# Designing a minibinder against a Lactobacillus sigma-70 domain protein

The target was an RNA polymerase sigma-70 region 2 domain-containing protein from Lactobacillus.

Target sequence, possibly a single domain: MISQNSFRKAWENRKLVGGALKAAHVRPDYHLYEDLFQEGLIVYAEMLEELATNKARTEIDKLSFKKVLWRTLNRLKREQNSVCVNAAQIWMKLTTLVKNPIGTT

Starting minibinder: DDDLEIVEAPPGSEAELRALARRLGATSFRYHERGDTVYAFATREDPARPRRRYFFLFQLPRPRR

Modelled complex:
């Protein structure tokens, strides 16, 4: 579990998470913005907790920005792929039902 | 400014945490599982200060079985 101190430090500098989302081209009106921000905040707090004894704060922040950005980009790729698969499945059911081995409905 | 309150809550399901957040007046709730830990965020708006929001963070062991 992450200490309250590490979470408060991450919260106090939460603009780091917002900047990473902006770098990933995530606008505040994106429907998953709050989810991505909260996940980024957790990642940043984890980095602060795990690296506090090993690295200067400025280095932790640089690494945290990169990690939040990378996690955000990977999450966005998964969301895009999931939406595309679901839409294709819906269209296949409405038009032909060819991709599912259930047959004609 | 937005403010964070870290809330100590008893171990519980997502539904129980959501109910607790609602008792605290929260208007949004997000639930995240990461390894053996659950993080839940809830947001309540300050009625006197509409631009100020209270964020509640619940950090708990992940419920098993």
């Amino acid at each position: 579990m992450i200490s309250q101190n590490s979470f408060r430090k991450a919260w106090e500098n939460r603009k780091l998470v917002g900047g990473a989302l902006k770098a990933a081209h995530v606008r505040p009106d994106y429907h998953l913005y709050e989810d991505l921000f909260q996940e980024g905040l957790i990642v940043y707090a984890e980095m602060l907790e795990e690296l506090a004894t090993n690295k200067a704060r400025t280095e932790i922040d640089k690494l945290s920005f990169k990690k939040v950005l990378w996690r955000t980009l990977n999450r966005l790729k998964r969301e895009q792929n999931s939406v595309c698969v679901n839409a294709a499945q819906i269209w296949m059911k409405l038009t032909t039902l060819v991709k599912n081995p259930i047959g004609t409905t | 400014d937005d403010d964070l309150e870290i809330v100590e809550a008893p171990p519980g399901s997502e539904a129980e945490l959501r109910a607790l957040a609602r008792r605290l007046g929260a208007t949004s709730f997000r639930y995240h599982e990461r390894g053996d830990t659950v993080y839940a965020f809830a947001t309540r708006e300050d009625p006197a200060r509409p631009r100020r929001r209270y964020f509640f963070l619940f950090q708990l062991p992940r419920p098993r079985r």

All structures and binding outcomes here were computed, and only experiments could confirm them.

## 1. E8D

E8D left predicted affinity essentially unchanged and was not kept. In a binder loop, glutamate had made no lasting target contact, whereas the shorter aspartate hydrogen-bonded to target Q4. Binder S28 lost its hydrogen bond to target E34, possibly offsetting the gain.

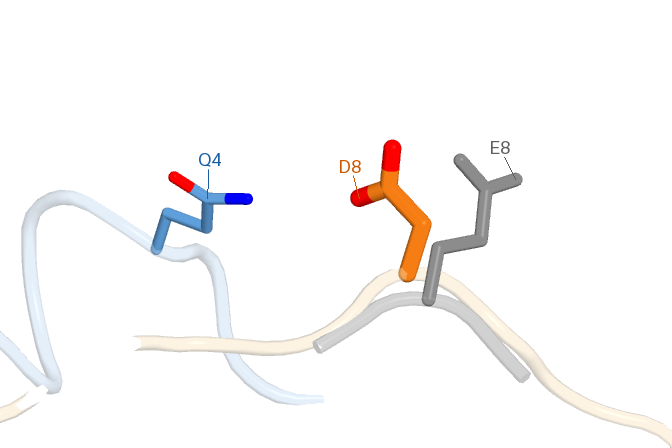
E8D beside target Q4, with the old side chain gray, the new one orange and the target blue. In every panel, a dashed line is a polar contact in that particular model; the discussion ignores those that don't recur across predictions.

## 2. T37S and F55H

With T37S and F55H, the design ranked better and became the running best. Position 37, on the binder's third strand, only grazed target M1 before and after. On the fourth strand, histidine packed against target W11 as phenylalanine had, offering a smaller, more polar ring. These similar contacts did not explain the gain, and neither substitution could be credited alone.

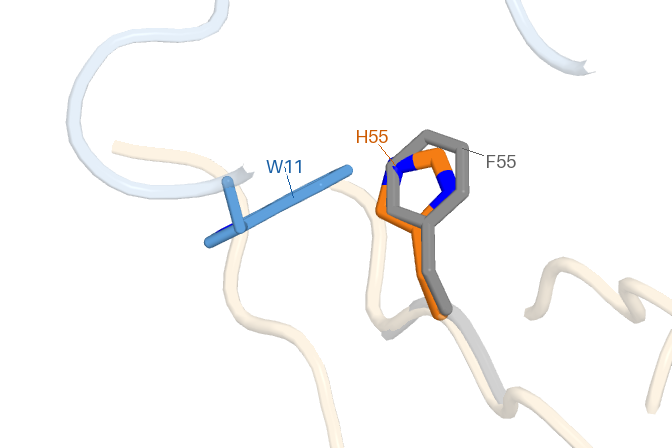
F55H beside target W11.

## 3. Y39K and Q59T

Y39K and Q59T together ranked far worse and were discarded. Y39, on the third strand, had rested against target I2, F7 and I42. Q59, on the fourth, had touched target M1 and hydrogen-bonded to the backbone of I2. The new complex could not be modelled reliably. Putting a charged lysine into that hydrophobic patch was a plausible cause, though threonine may have contributed.

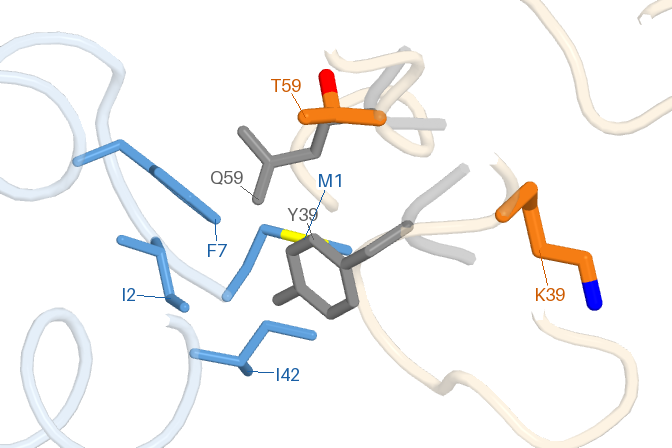
Y39K and Q59T with target M1, I2, F7 and I42.

## 4. R30G and F41Y

Combining R30G with F41Y made the modelled interaction much weaker, so the running best stood. R30, on the second strand, had lain against target E34, D35 and Q38, forming a salt bridge with D35. Glycine scarcely reached Q38.

F41, on the third strand, had packed against Q38, L41 and I42 of a target helix, but tyrosine retained only Q38. Its added hydroxyl may have suited the hydrophobic surface poorly.

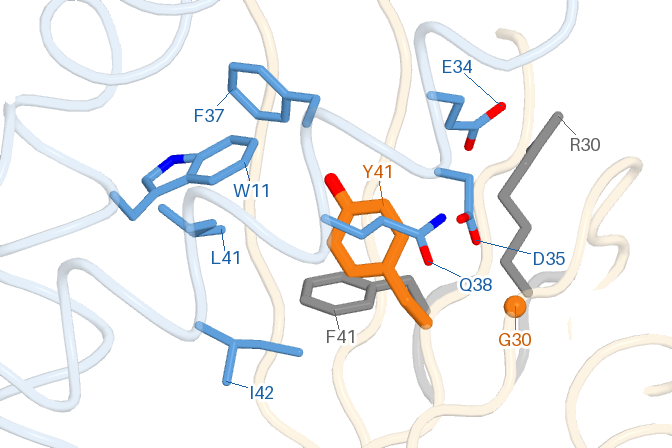
R30G and F41Y among target residues including E34, D35, Q38, L41 and I42.

## 5. R30G and Q59Y

Pairing R30G with Q59Y made little difference to the ranking, and neither was adopted. Glycine again gave up the salt bridge. Tyrosine preserved the hydrogen bond to the target's I2 backbone while packing against Q4 in place of M1. Tolerance of R30G here pointed toward F41Y as the main problem in design 4, although Q59Y could have masked a cost.

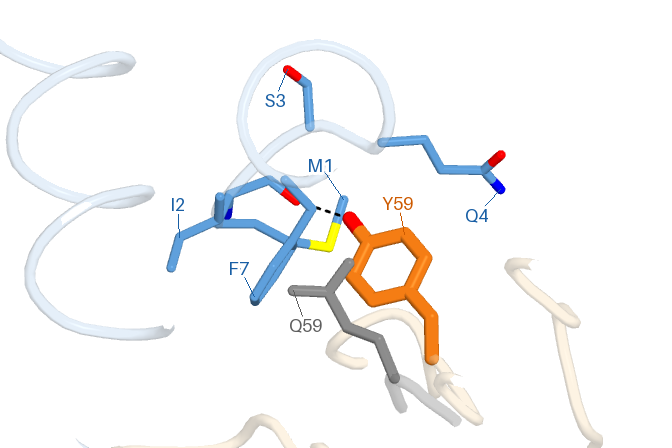
Q59Y with target M1, I2, S3, Q4 and F7.

## 6. Q59F

Q59F alone was expected to reduce affinity and was dropped. Like tyrosine, phenylalanine traded target M1 for Q4, but its side chain could not hydrogen-bond to the I2 backbone. Packing against Q4 apparently did not repay that loss.

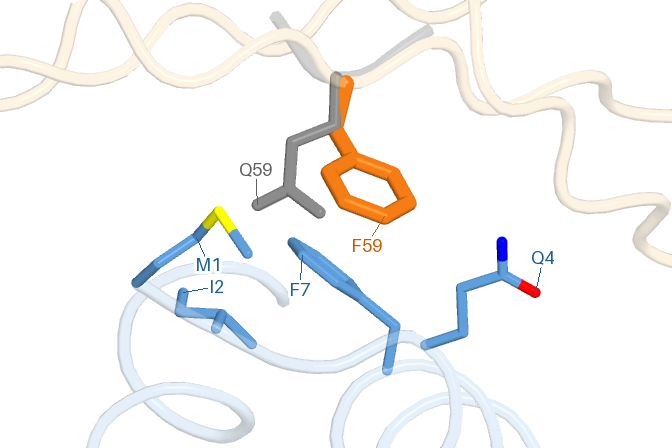
Q59F with target M1, I2, Q4 and F7.

## 7. L17Q and Q59A

The design carrying L17Q and Q59A was predicted to bind more weakly and was set aside. Position 17, in the binder's helix, made no persistent target contact with either side chain. Alanine at 59 lost the hydrogen bond to target I2 and only brushed M1, which binder P61 also stopped packing against. A looser hold on the start of the target chain seemed a likely cause, but L17Q could have affected the binder's fold.

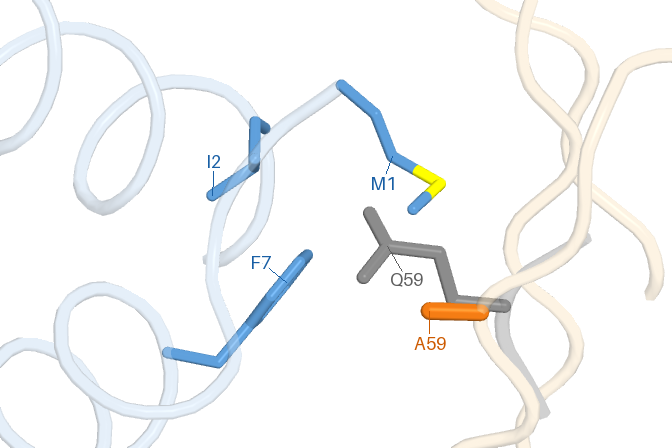
Q59A with target M1, I2 and F7.

## 8. D2F and Q59F

D2F with Q59F ranked worse, leaving design 2 as the running best. In the binder's opening loop, F2 kept aspartate's contact with target W11 and added R14. F59, however, lost glutamine's contacts with target M1 and I2 and found no stable replacement. Any benefit from the larger residue at position 2 was too small to rescue Q59F.

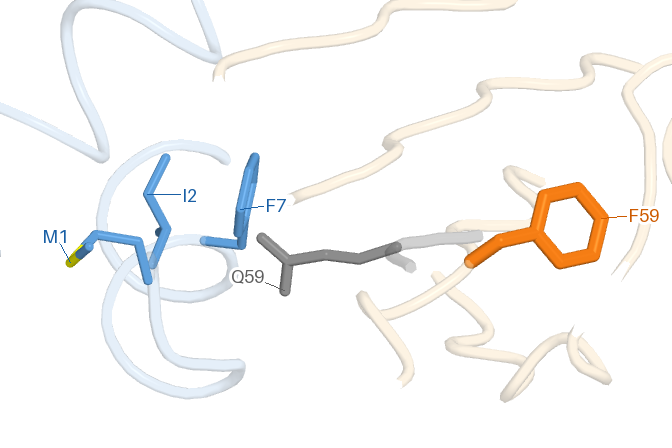
Q59F near target M1, I2 and F7.

## 9. Q59I

Q59I was predicted to bind more tightly and gave a new running best. Isoleucine also forfeited the hydrogen bond to target I2, but it kept M1 and added Q4 and F7. Binder I6 gained packing against target F7 and R8 as well. The hydrogen bond thus appeared dispensable when a compact, branched hydrophobic side chain fitted the site, something neither alanine nor phenylalanine had managed.

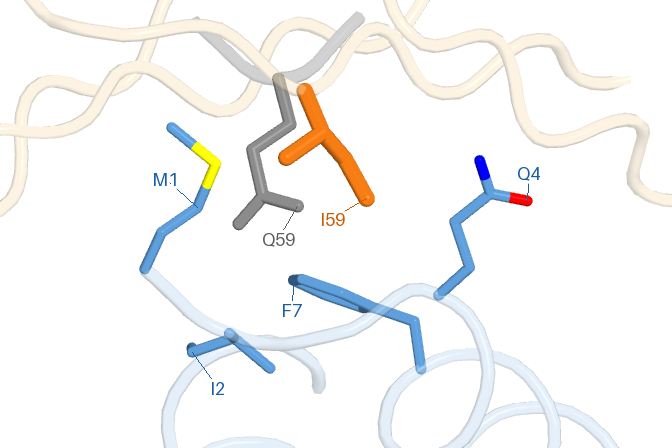
Q59I with target M1, I2, Q4 and F7.

## 10. S28R and H32R

After S28R and H32R, the modelled interaction was about as strong as before, and neither was retained. Both sat on the second strand. R28 replaced serine's hydrogen bond to target E34 with a salt bridge. R32 kept the hydrogen bond to target Q38, added one to the D35 backbone and formed salt bridges with D35 and E39, but lost histidine's packing against Q38 and I42. That loss, plus the cost of stripping water from charged groups, may have cancelled the gains.

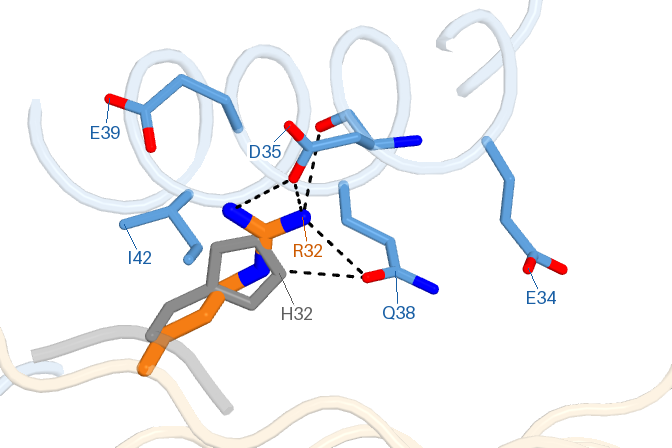
H32R with target E34, D35, Q38, E39 and I42.

## 11. H55F and P61A

H55F and P61A were expected to reduce affinity sharply and were rejected. On the fourth strand, H55 had leaned on target W11 and P61 on target M1, and neither replacement held a contact. Phenylalanine at 55 had reached W11 in the starting design, so its failure here probably depended on context, perhaps the loss of the rigid proline.

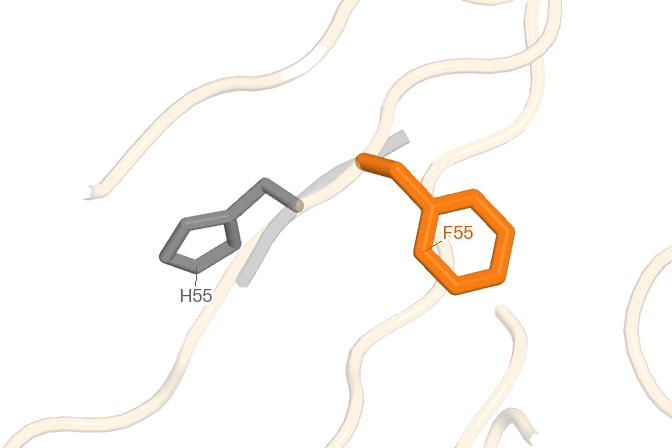
H55F, with the old binder overlaid on the new pose and no target residue near enough to draw.

## 12. E8D and Y54H

E8D plus Y54H strengthened the modelled interaction, and both entered the running best. By now, binder E8 packed against and hydrogen-bonded to target Q4, which aspartate hardly touched. Position 54, on the fourth strand, had no sustained target contact before or after. The contacts therefore did not account for the improvement. E8D had been neutral in design 1, hinting at an indirect effect of Y54H, but the surrounding sequence had since changed.

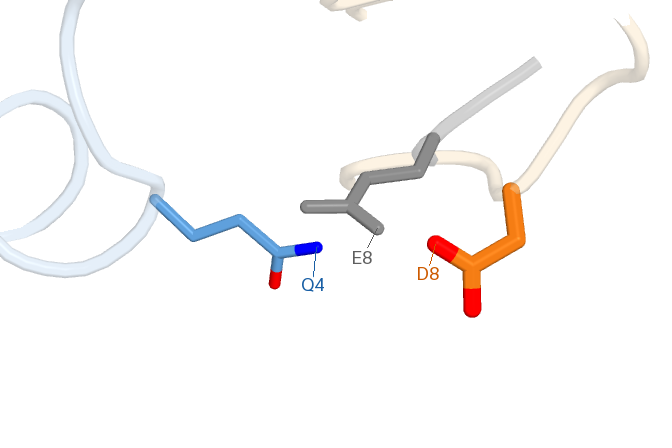
E8D near target Q4.

## 13. L4A and I59P

L4A with I59P ranked far worse and went no further. On the first strand, alanine kept leucine's contact with target W11, adding F7 and a backbone hydrogen bond to R8. Proline at 59 held target M1 but lost Q4 and F7, while binder Y39 lost its packing against F7 and its hydrogen bond to I2. Proline lacks a backbone NH and may have distorted the strand, though its effect was not separated from that of L4A.

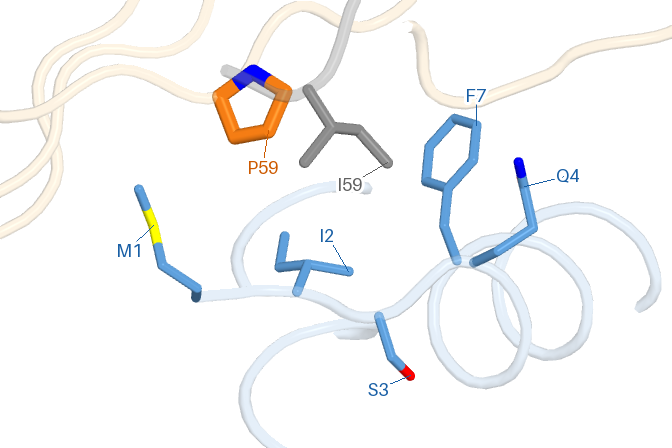
I59P with target M1, I2, S3, Q4 and F7.

## 14. D3A and I6Y

Predicted affinity held roughly level with D3A and I6Y, so the running best remained. Both lay on the first strand. Position 3 only skimmed target W11 in either form. Tyrosine at 6 kept isoleucine's packing against target Q4 but lost R8, with no evident net cost.

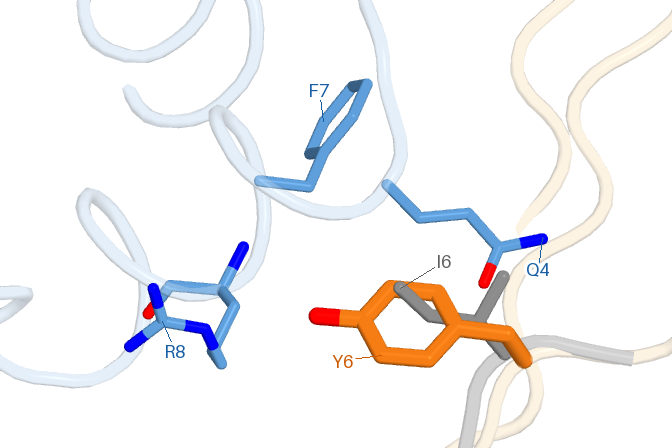
I6Y with target Q4, F7 and R8.

## 15. D3M and I6G

D3M and I6G ranked about even with the running best and were not carried forward. Methionine, like aspartate, made only glancing contact with target W11. Glycine gave up target R8 and nearly all contact with Q4. With both a large ring and no side chain tolerated, binder position 6 seemed to contribute little.

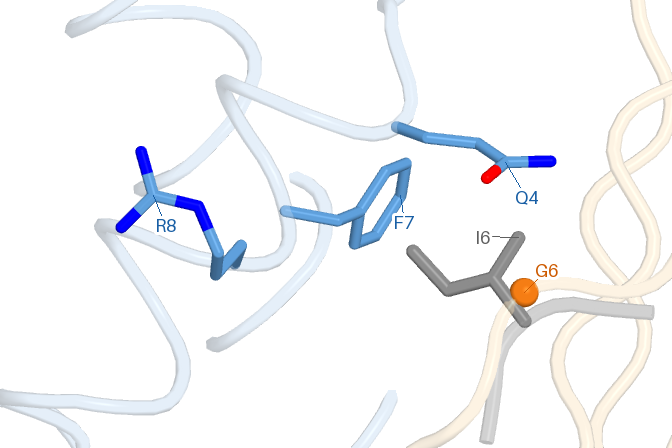
I6G with target Q4, F7 and R8.

## 16. L57W

L57W weakened the modelled interaction and was not kept. Leucine, on the fourth strand, had packed against target F7, while tryptophan reached F7, W11 and L41. However, binder F41 lost target L41, and binder I59 lost target M1. The bulky ring probably gained its contacts by crowding its neighbours.

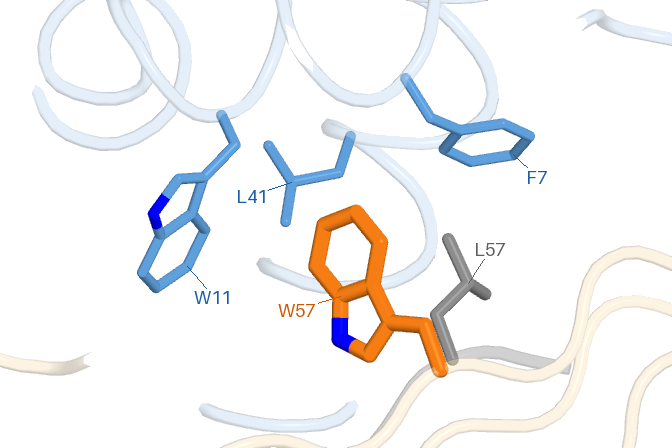
L57W with target F7, W11 and L41.

## What this target wants from a binder

Design 12 was the best overall. Carrying E8D, T37S, Y54H, F55H and Q59I, it ranked far better than the start and had a confidently predicted interface.

Final sequence: DDDLEIVDAPPGSEAELRALARRLGATSFRYHERGDSVYAFATREDPARPRRRHHFLFILPRPRR

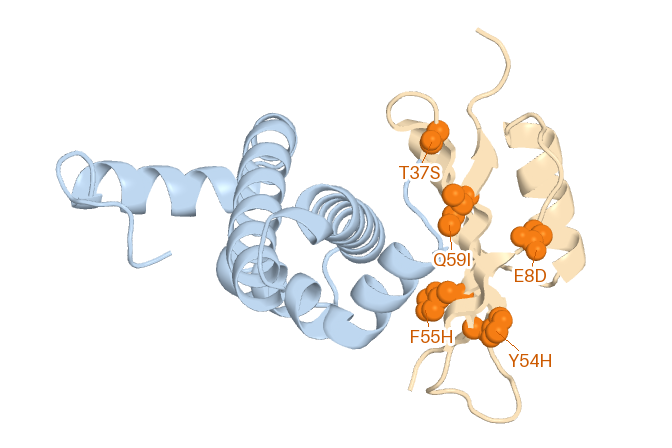
The final complex, with the target pale blue, the binder pale orange and side chains that differ from the start as orange spheres.

The predictions favored closely fitted hydrophobic side chains against target M1, I2, F7, L41 and I42. The binder supplied aromatic rings at Y39 and F41, medium-sized aliphatic residues at L57 and I59, and P61 beside target M1. Of the retained substitutions, only Q59I was shown to improve the ranking by itself. Binder D2, L4 and H55 covered target W11.

Along the target's acidic helix, binder R53, R30 and R34 paired with E34, D35 and E46, respectively, and binder H32 hydrogen-bonded to target Q38. Extra arginines there brought no predicted gain, and binder positions 3 and 6 accepted very different residues.

The predictions disfavored tryptophan at binder position 57, and residues at 59 that surrendered the hydrogen bond without broader packing in return. Charge at 39, a hydroxyl at 41, proline at 59 and loss of proline at 61 also looked risky, although each was tested only alongside another substitution.